Fitting a minibinder to a LigA subunit domain protein

How does a small protein cover an oily patch that is surrounded by charge? Nonpolar side chains gain from being hidden from water, but the charged groups beside them need either water or a polar partner. That was the problem posed by a mostly helical site on the extradiol ring-cleavage dioxygenase LigAB LigA subunit domain-containing protein from Pseudomonadota.

The target sequence was: MSRRDLEKFLFRFDKEPDLQAAFAEAPEKAFAAFDLSEAEVAVLAARDVATLYEWGLHPLLIRNFAGTVGVRYVGEYRRRGLT

The starting minibinder, 77 residues long, was: MSAKEILKRANYLYGKIDKELEKALKTLDEEGEAAAKKIERLSEIFKKAQKIEIAVYLNGSTSLAAELEKIFEEFLQ

All structures and binding outcomes here were computed, and none was measured. In the starting model, the binder's first helix ran past the target's Arg4, Lys8, Phe11 and Lys15 and also met the stretch from His58 to Asn64. The second helix reached from target His58 across to Val74 and Arg78. Each mutant carried one substitution in the binder and was compared with the template, meaning the best design up to that point.

Mutant 1. Tyrosine in place of Asp29 was predicted to bind far worse. The aspartate, on the first helix, had formed a salt bridge with target Lys8. Tyrosine removed the charge and added a bulky ring, either of which may have mattered, but the mutant could not be placed reliably on the target. The starting design remained the template.

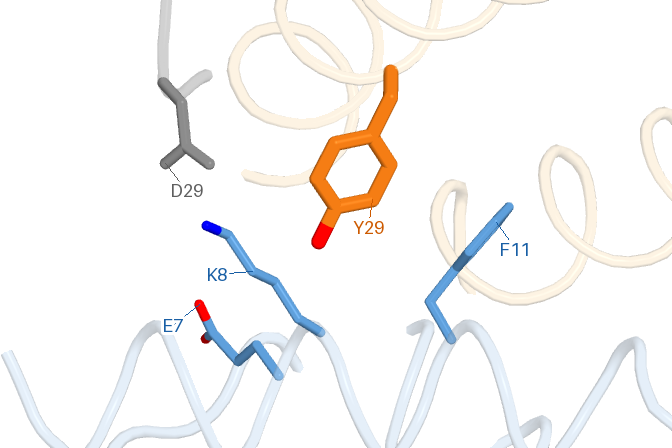
Tyrosine (orange) in place of Asp29 (gray), laid onto the earlier design's pose, with target Glu7, Lys8 and Phe11 in blue. Dashes in these pictures mark polar contacts in a single prediction; only those that persist from model to model count as bonds in the text.

Mutant 2. Isoleucine in place of Leu28 left computed binding about the same. Both isomers rested against target Arg4 from the first helix. Arginine has a hydrocarbon stem beneath its charged tip, and the contact seemed indifferent to where its nonpolar partner branched. Leucine stayed.

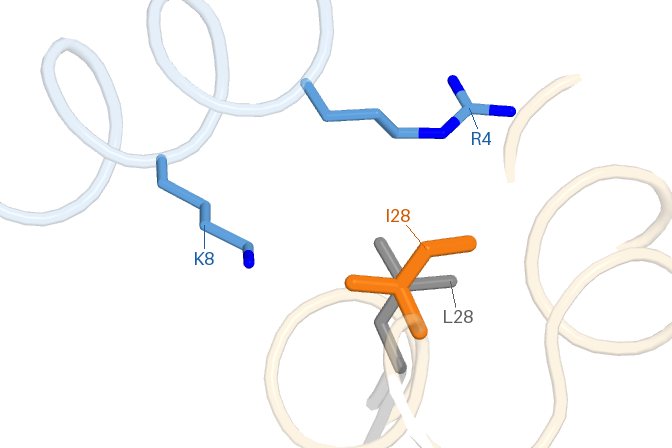
Isoleucine in place of Leu28, beside target Arg4 and Lys8.

Mutant 3. With proline in place of Ile39, computed binding went down sharply. The backbone of this second-helix residue had made a hydrogen bond to target His58. Proline lacks an amide hydrogen and tends to bend helices, so it may have distorted this segment, although the modelled complex was too uncertain to show it. The substitution was dropped.

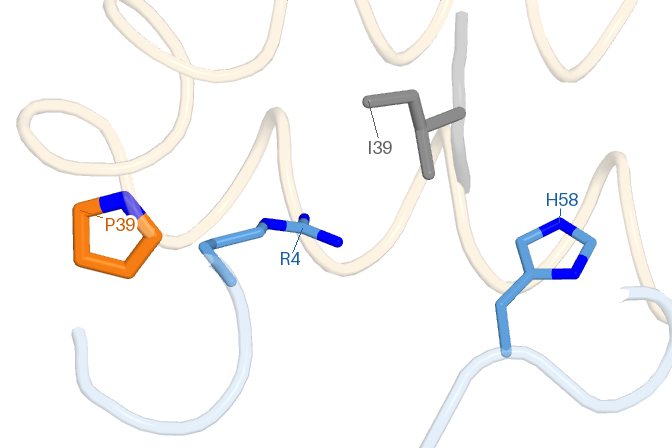
Proline in place of Ile39, overlaid on the earlier design's pose, with target Arg4 and His58.

Mutant 4. Phenylalanine in place of Leu25 scored far above the template. From the first helix, leucine had touched only target Phe11, whereas the ring lay against Glu7, Lys8, Phe11 and Leu61. Nearby, binder Asp18 and Leu21 gained contact with target Leu60, and binder Glu22 with Lys15, though binder Glu53 lost its salt bridge to Arg63. The larger, flat side chain probably filled space that leucine had left open. This mutant became the template.

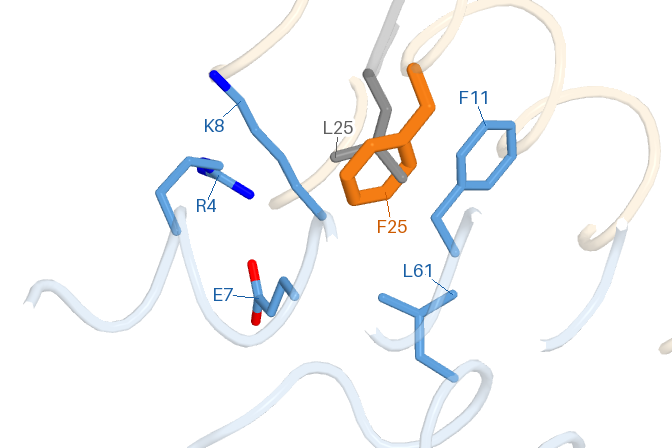
Phenylalanine in place of Leu25, among target Arg4, Glu7, Lys8, Phe11 and Leu61.

Mutant 5. Asparagine in place of Phe25 had a strongly negative predicted effect. It still touched target Phe11 and made a hydrogen bond to Arg4, but no longer reached Glu7, Lys8 or Leu61. Binder Leu21 picked up contact with target Phe11 as binder Glu22 lost it, and binder Leu28 came away from Lys8. A small amide's hydrogen bond was apparently poor compensation for the ring's broad packing, and phenylalanine was kept.

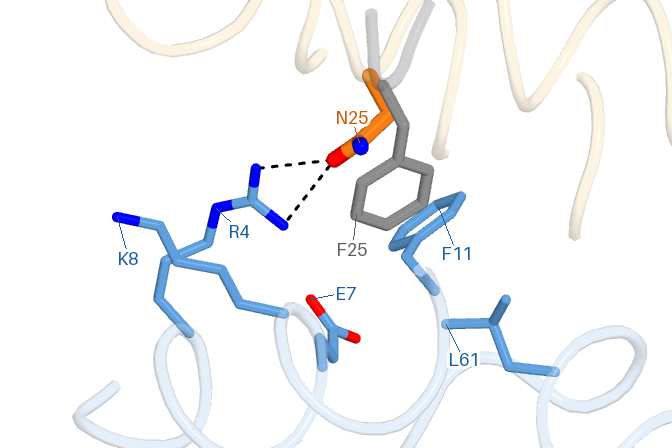
Asparagine in place of Phe25, with target Arg4, Glu7, Lys8, Phe11 and Leu61.

Mutant 6. Threonine in place of Leu58 scored below the template. On the second helix, leucine had leaned on target Val74 and Arg78. The shorter, more polar threonine only grazed Arg78, and neighbouring binder Tyr57 also lost contact with Val74. This end of the interface appeared to need nonpolar reach, and leucine remained.

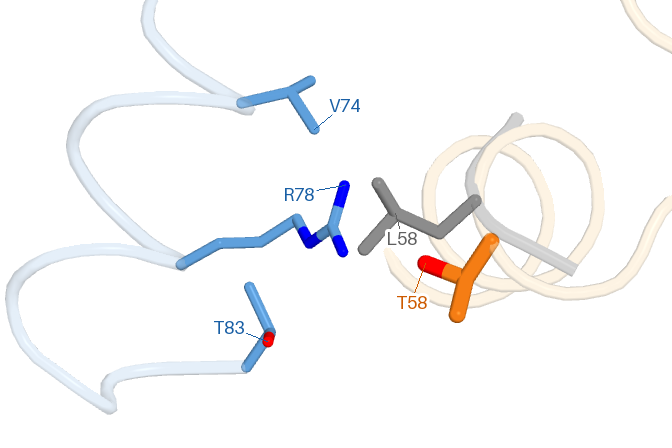
Threonine in place of Leu58, near target Val74, Arg78 and Thr83.

Mutant 7. Methionine in place of Ile17 was predicted to bind better. Isoleucine had sat against target Leu60 from the first helix, while the unbranched, more flexible methionine scarcely brushed it. Binder Asp18 lost its own contact with Leu60 as well, so the contacts did not explain the gain. Met17 joined Phe25 in the new template.

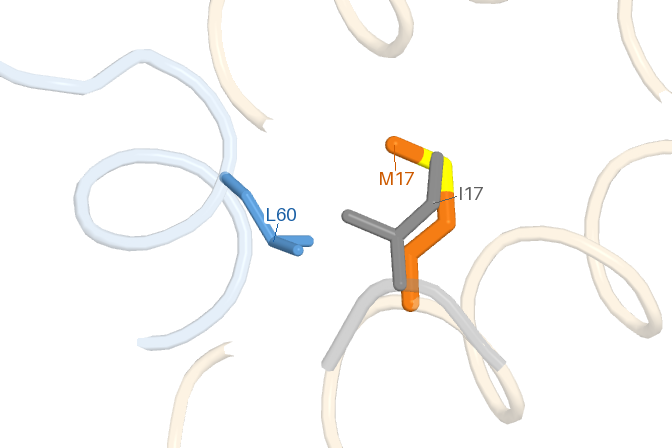
Methionine in place of Ile17, next to target Leu60.

Mutant 8. Serine in place of Phe25 sent computed binding steeply down. The small hydroxyl side chain held on to target Phe11 but gave up Glu7, Lys8 and Leu61. Farther along the helix, binder Leu28 parted from target Arg4, and binder Asp29 lost its salt bridge with Lys8, suggesting that the ring also helped to seat its neighbours. The template was unchanged.

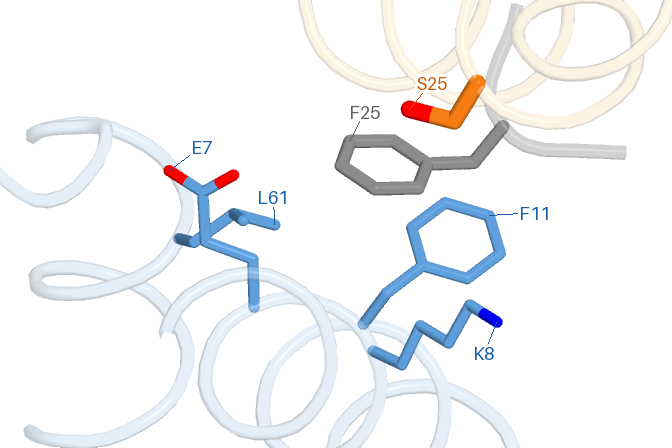
Serine in place of Phe25, with target Glu7, Lys8, Phe11 and Leu61.

Mutant 9. Tyrosine in place of Glu22 scored about level with the template. This first-helix glutamate had lain against target Phe11 and Lys15 and formed a salt bridge with the lysine. Tyrosine touched both residues without the charge pairing. Either the bridge contributed little or the ring made up for it. Glutamate was retained.

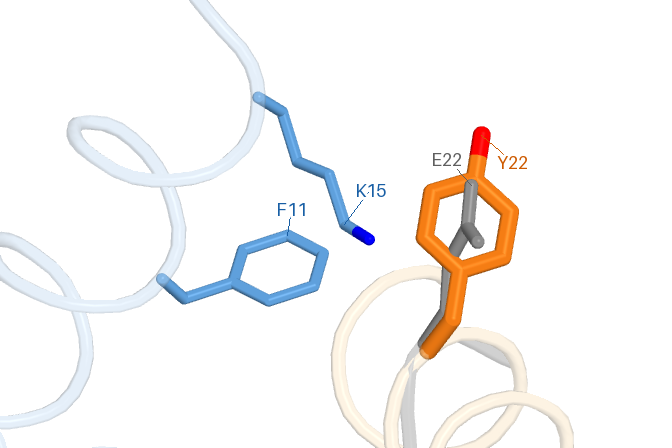
Tyrosine in place of Glu22, beside target Phe11 and Lys15.

Mutant 10. For serine in place of Asp18, the predicted effect was negative. The aspartate occupied a mixed environment on the first helix, with a salt bridge to target Lys15, a hydrogen bond to Asn64 and the like charge of Asp14 close by. Serine preserved only the hydrogen bond. Losing the attraction to Lys15 seemingly cost more than was saved by relieving the repulsion, and aspartate stayed.

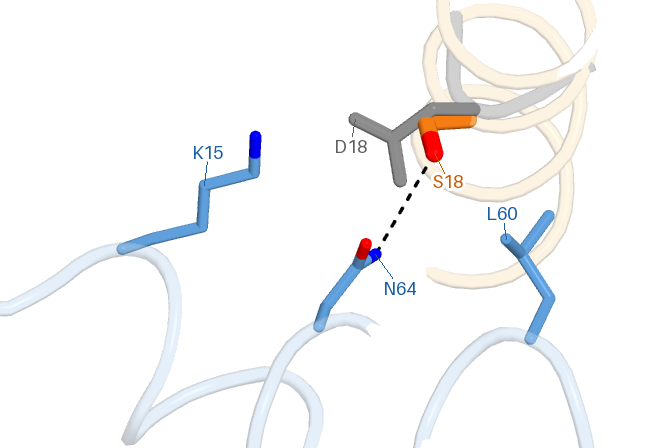
Serine in place of Asp18, near target Lys15, Leu60 and Asn64.

Mutant 11. Leucine in place of Phe25, a return to the starting residue, was predicted to bind far worse. This time leucine reached target Leu61 as well as Phe11, but it missed Glu7 and Lys8. Being nonpolar was evidently insufficient here, and the breadth of the aromatic ring was the likely difference. Phe25 remained in the template.

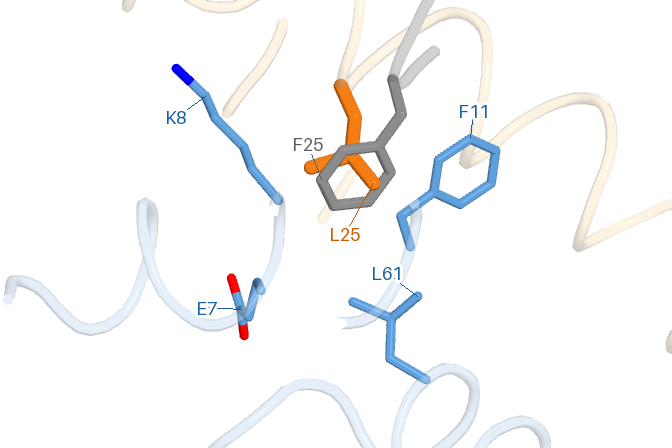
Leucine in place of Phe25, among target Glu7, Lys8, Phe11 and Leu61.

Mutant 12. Tryptophan in place of Asp29 scored far below the template and was set aside. It removed the carboxylate that had paired with target Lys8, and, as with tyrosine, no trustworthy arrangement of the complex emerged. Both results pointed toward a small acidic residue here, though neither separated the loss of charge from the gain in bulk.

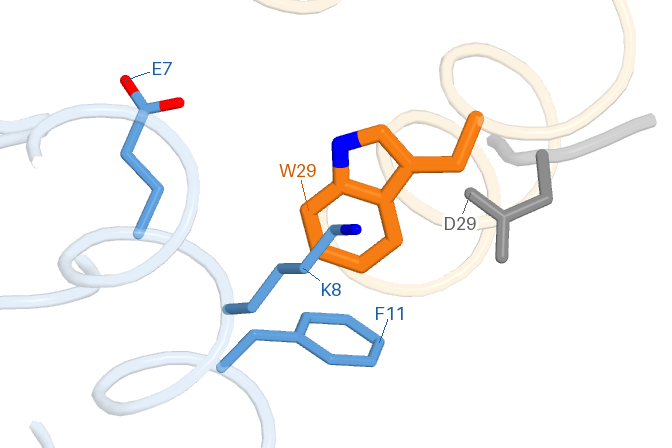
Tryptophan in place of Asp29, with target Glu7, Lys8 and Phe11.

Mutant 13. With aspartate in place of Leu28, computed binding went down. Leucine's packing against target Arg4 gave way to salt bridges with Arg4 and Lys8, along with some packing against the lysine. Such pairs look attractive, but charged groups must shed water to form them, and here they may have been worth less than the nonpolar contact. Aspartate is also a poorer helix former. Leucine was kept.

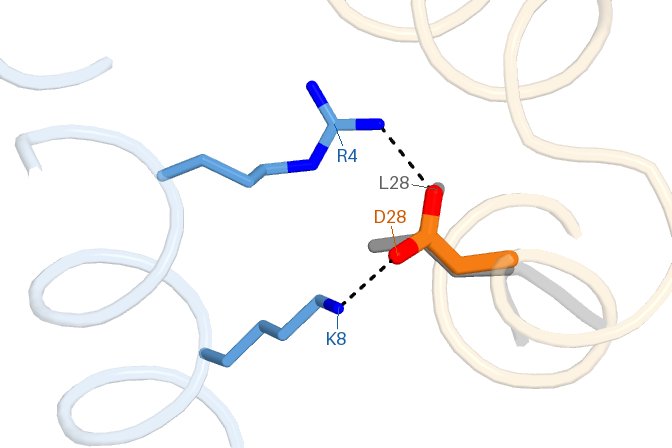
Aspartate in place of Leu28, beside target Arg4 and Lys8.

Mutant 14. Glutamine in place of Ile39 had a large negative predicted effect. The backbone hydrogen bond to target His58 survived, so the contacts offered no explanation. Taken with the proline result, this suggested that isoleucine's branched, nonpolar side chain mattered in itself, perhaps by supporting the binder's local structure. The template kept Ile39.

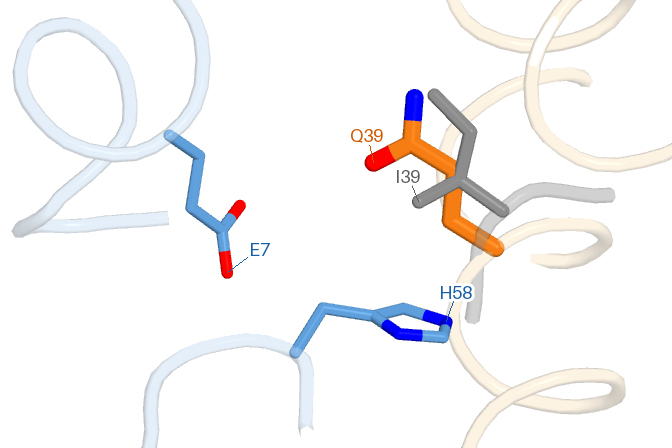
Glutamine in place of Ile39, near target Glu7 and His58.

Mutant 15. With phenylalanine in place of Tyr14, computed binding went up. Both rings lay against target Arg63 from the first helix, a common pairing for an aromatic face and an arginine. Only the hydroxyl was removed. It may have been costly to bury without a partner, although the unchanged contact could not confirm that. Phe14 was carried forward with Met17 and Phe25.

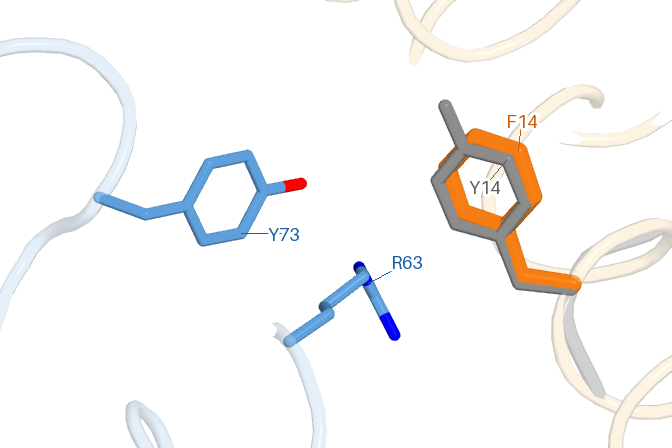
Phenylalanine in place of Tyr14, with target Arg63 and Tyr73.

Mutant 16. Lysine in place of Tyr57 was predicted to bind about as well as the template. On the second helix, tyrosine had made a hydrogen bond to target Arg72 and rested on Val74. Lysine lost the bond but kept the valine contact, presumably through its long hydrocarbon stem. The hydrogen bond therefore looked dispensable, but with no gain, tyrosine stayed.

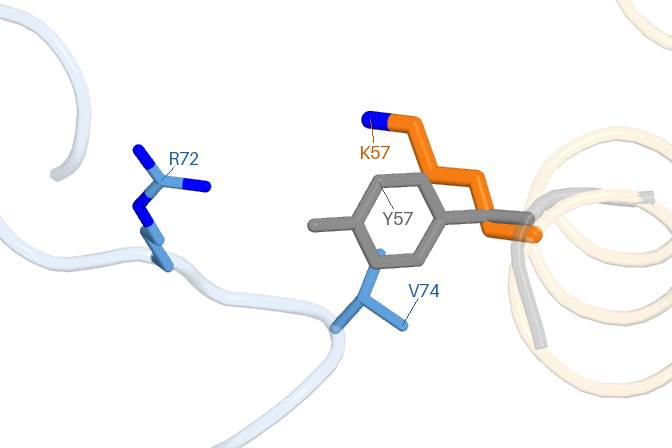
Lysine in place of Tyr57, beside target Arg72 and Val74.

Mutant 17. Leucine in place of Ile54 had a roughly neutral predicted effect. This second-helix position stayed in contact with target Val74 but let go of Thr83. Elsewhere, binder Glu53 regained its salt bridge with target Arg63, while binder Tyr57 lost its hydrogen bond to Arg72. These shifts may have been minor or may have cancelled, and isoleucine was retained.

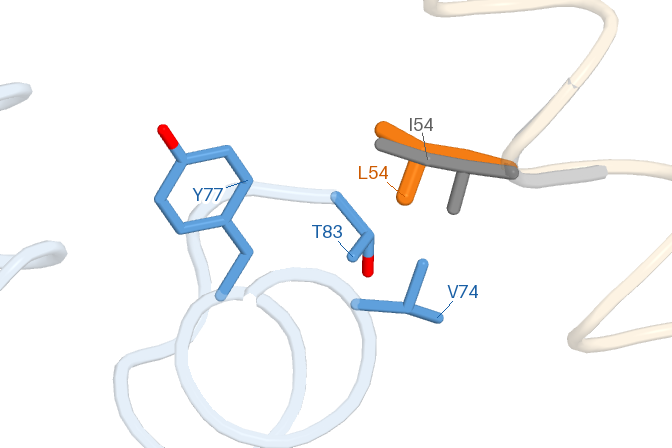
Leucine in place of Ile54, near target Val74, Tyr77 and Thr83.

Mutant 18. Phenylalanine in place of Glu22 made little difference to computed binding. Like tyrosine before it, the ring covered target Phe11 and Lys15 while giving up the salt bridge. Binder Tyr57 also lost its hydrogen bond to target Arg72. Neither polar interaction seemed essential, and the template stood.

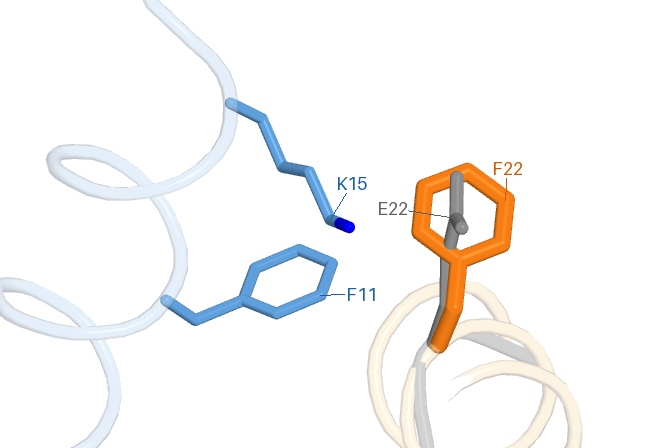
Phenylalanine in place of Glu22, with target Phe11 and Lys15.

Mutant 19. Leucine in place of Glu22 scored about even with the template and was not adopted. It touched target Phe11 but had neither packing nor a salt bridge with Lys15. Every residue tried here had maintained the Phe11 contact, which suggested that the position was tolerant and that its link to the lysine added little.

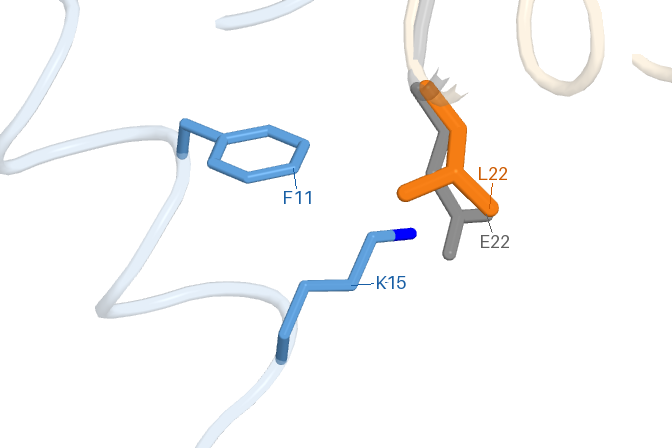
Leucine in place of Glu22, next to target Phe11 and Lys15.

The best design overall was mutant 15, with phenylalanine in place of Tyr14, methionine in place of Ile17 and phenylalanine in place of Leu25. It was predicted to bind far better than the starting design, and its interface was modelled with confidence.

Its sequence was: MSAKEILKRANYLFGKMDKELEKAFKTLDEEGEAAAKKIERLSEIFKKAQKIEIAVYLNGSTSLAAELEKIFEEFLQ

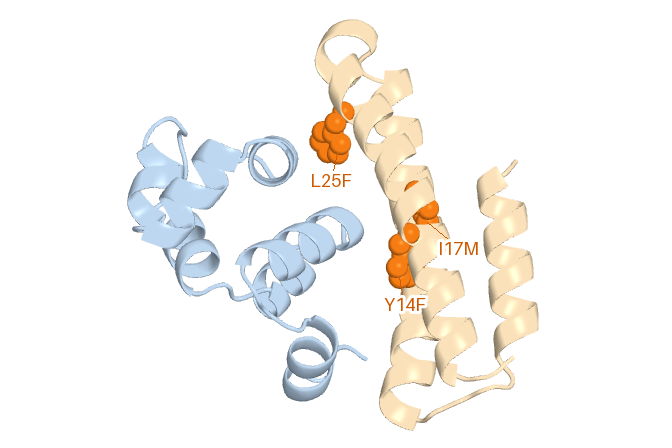
The whole final complex, with the target in pale blue, the binder in pale orange and the side chains that differ from the start as orange spheres.

Against this target, the predictions most clearly favored a broad aromatic side chain at binder position 25, where phenylalanine spanned target Glu7, Lys8, Phe11 and Leu61. Along the same helix, they preferred phenylalanine at 14 against target Arg63, leucine or isoleucine at 28 against Arg4, and, for reasons that remained unclear, methionine at 17. Aspartates were favored at 18 and 29, opposite target Lys15 and Lys8 respectively. On the second helix, the preferences were isoleucine at 39, by target His58, and leucine at 58, reaching Val74 and Arg78. Binder positions 22, 54 and 57 accepted the alternatives tried, all of which preserved contact with target Phe11 or Val74.

The predictions argued against smaller or polar residues at binder position 25, large aromatics at 29, proline or glutamine at 39, serine at 18 and threonine at 58. They also disfavored aspartate at 28, despite its new salt bridges. The favored binder covered the target's nonpolar surfaces, including those of its charged side chains, and paired acids with its lysines at selected positions.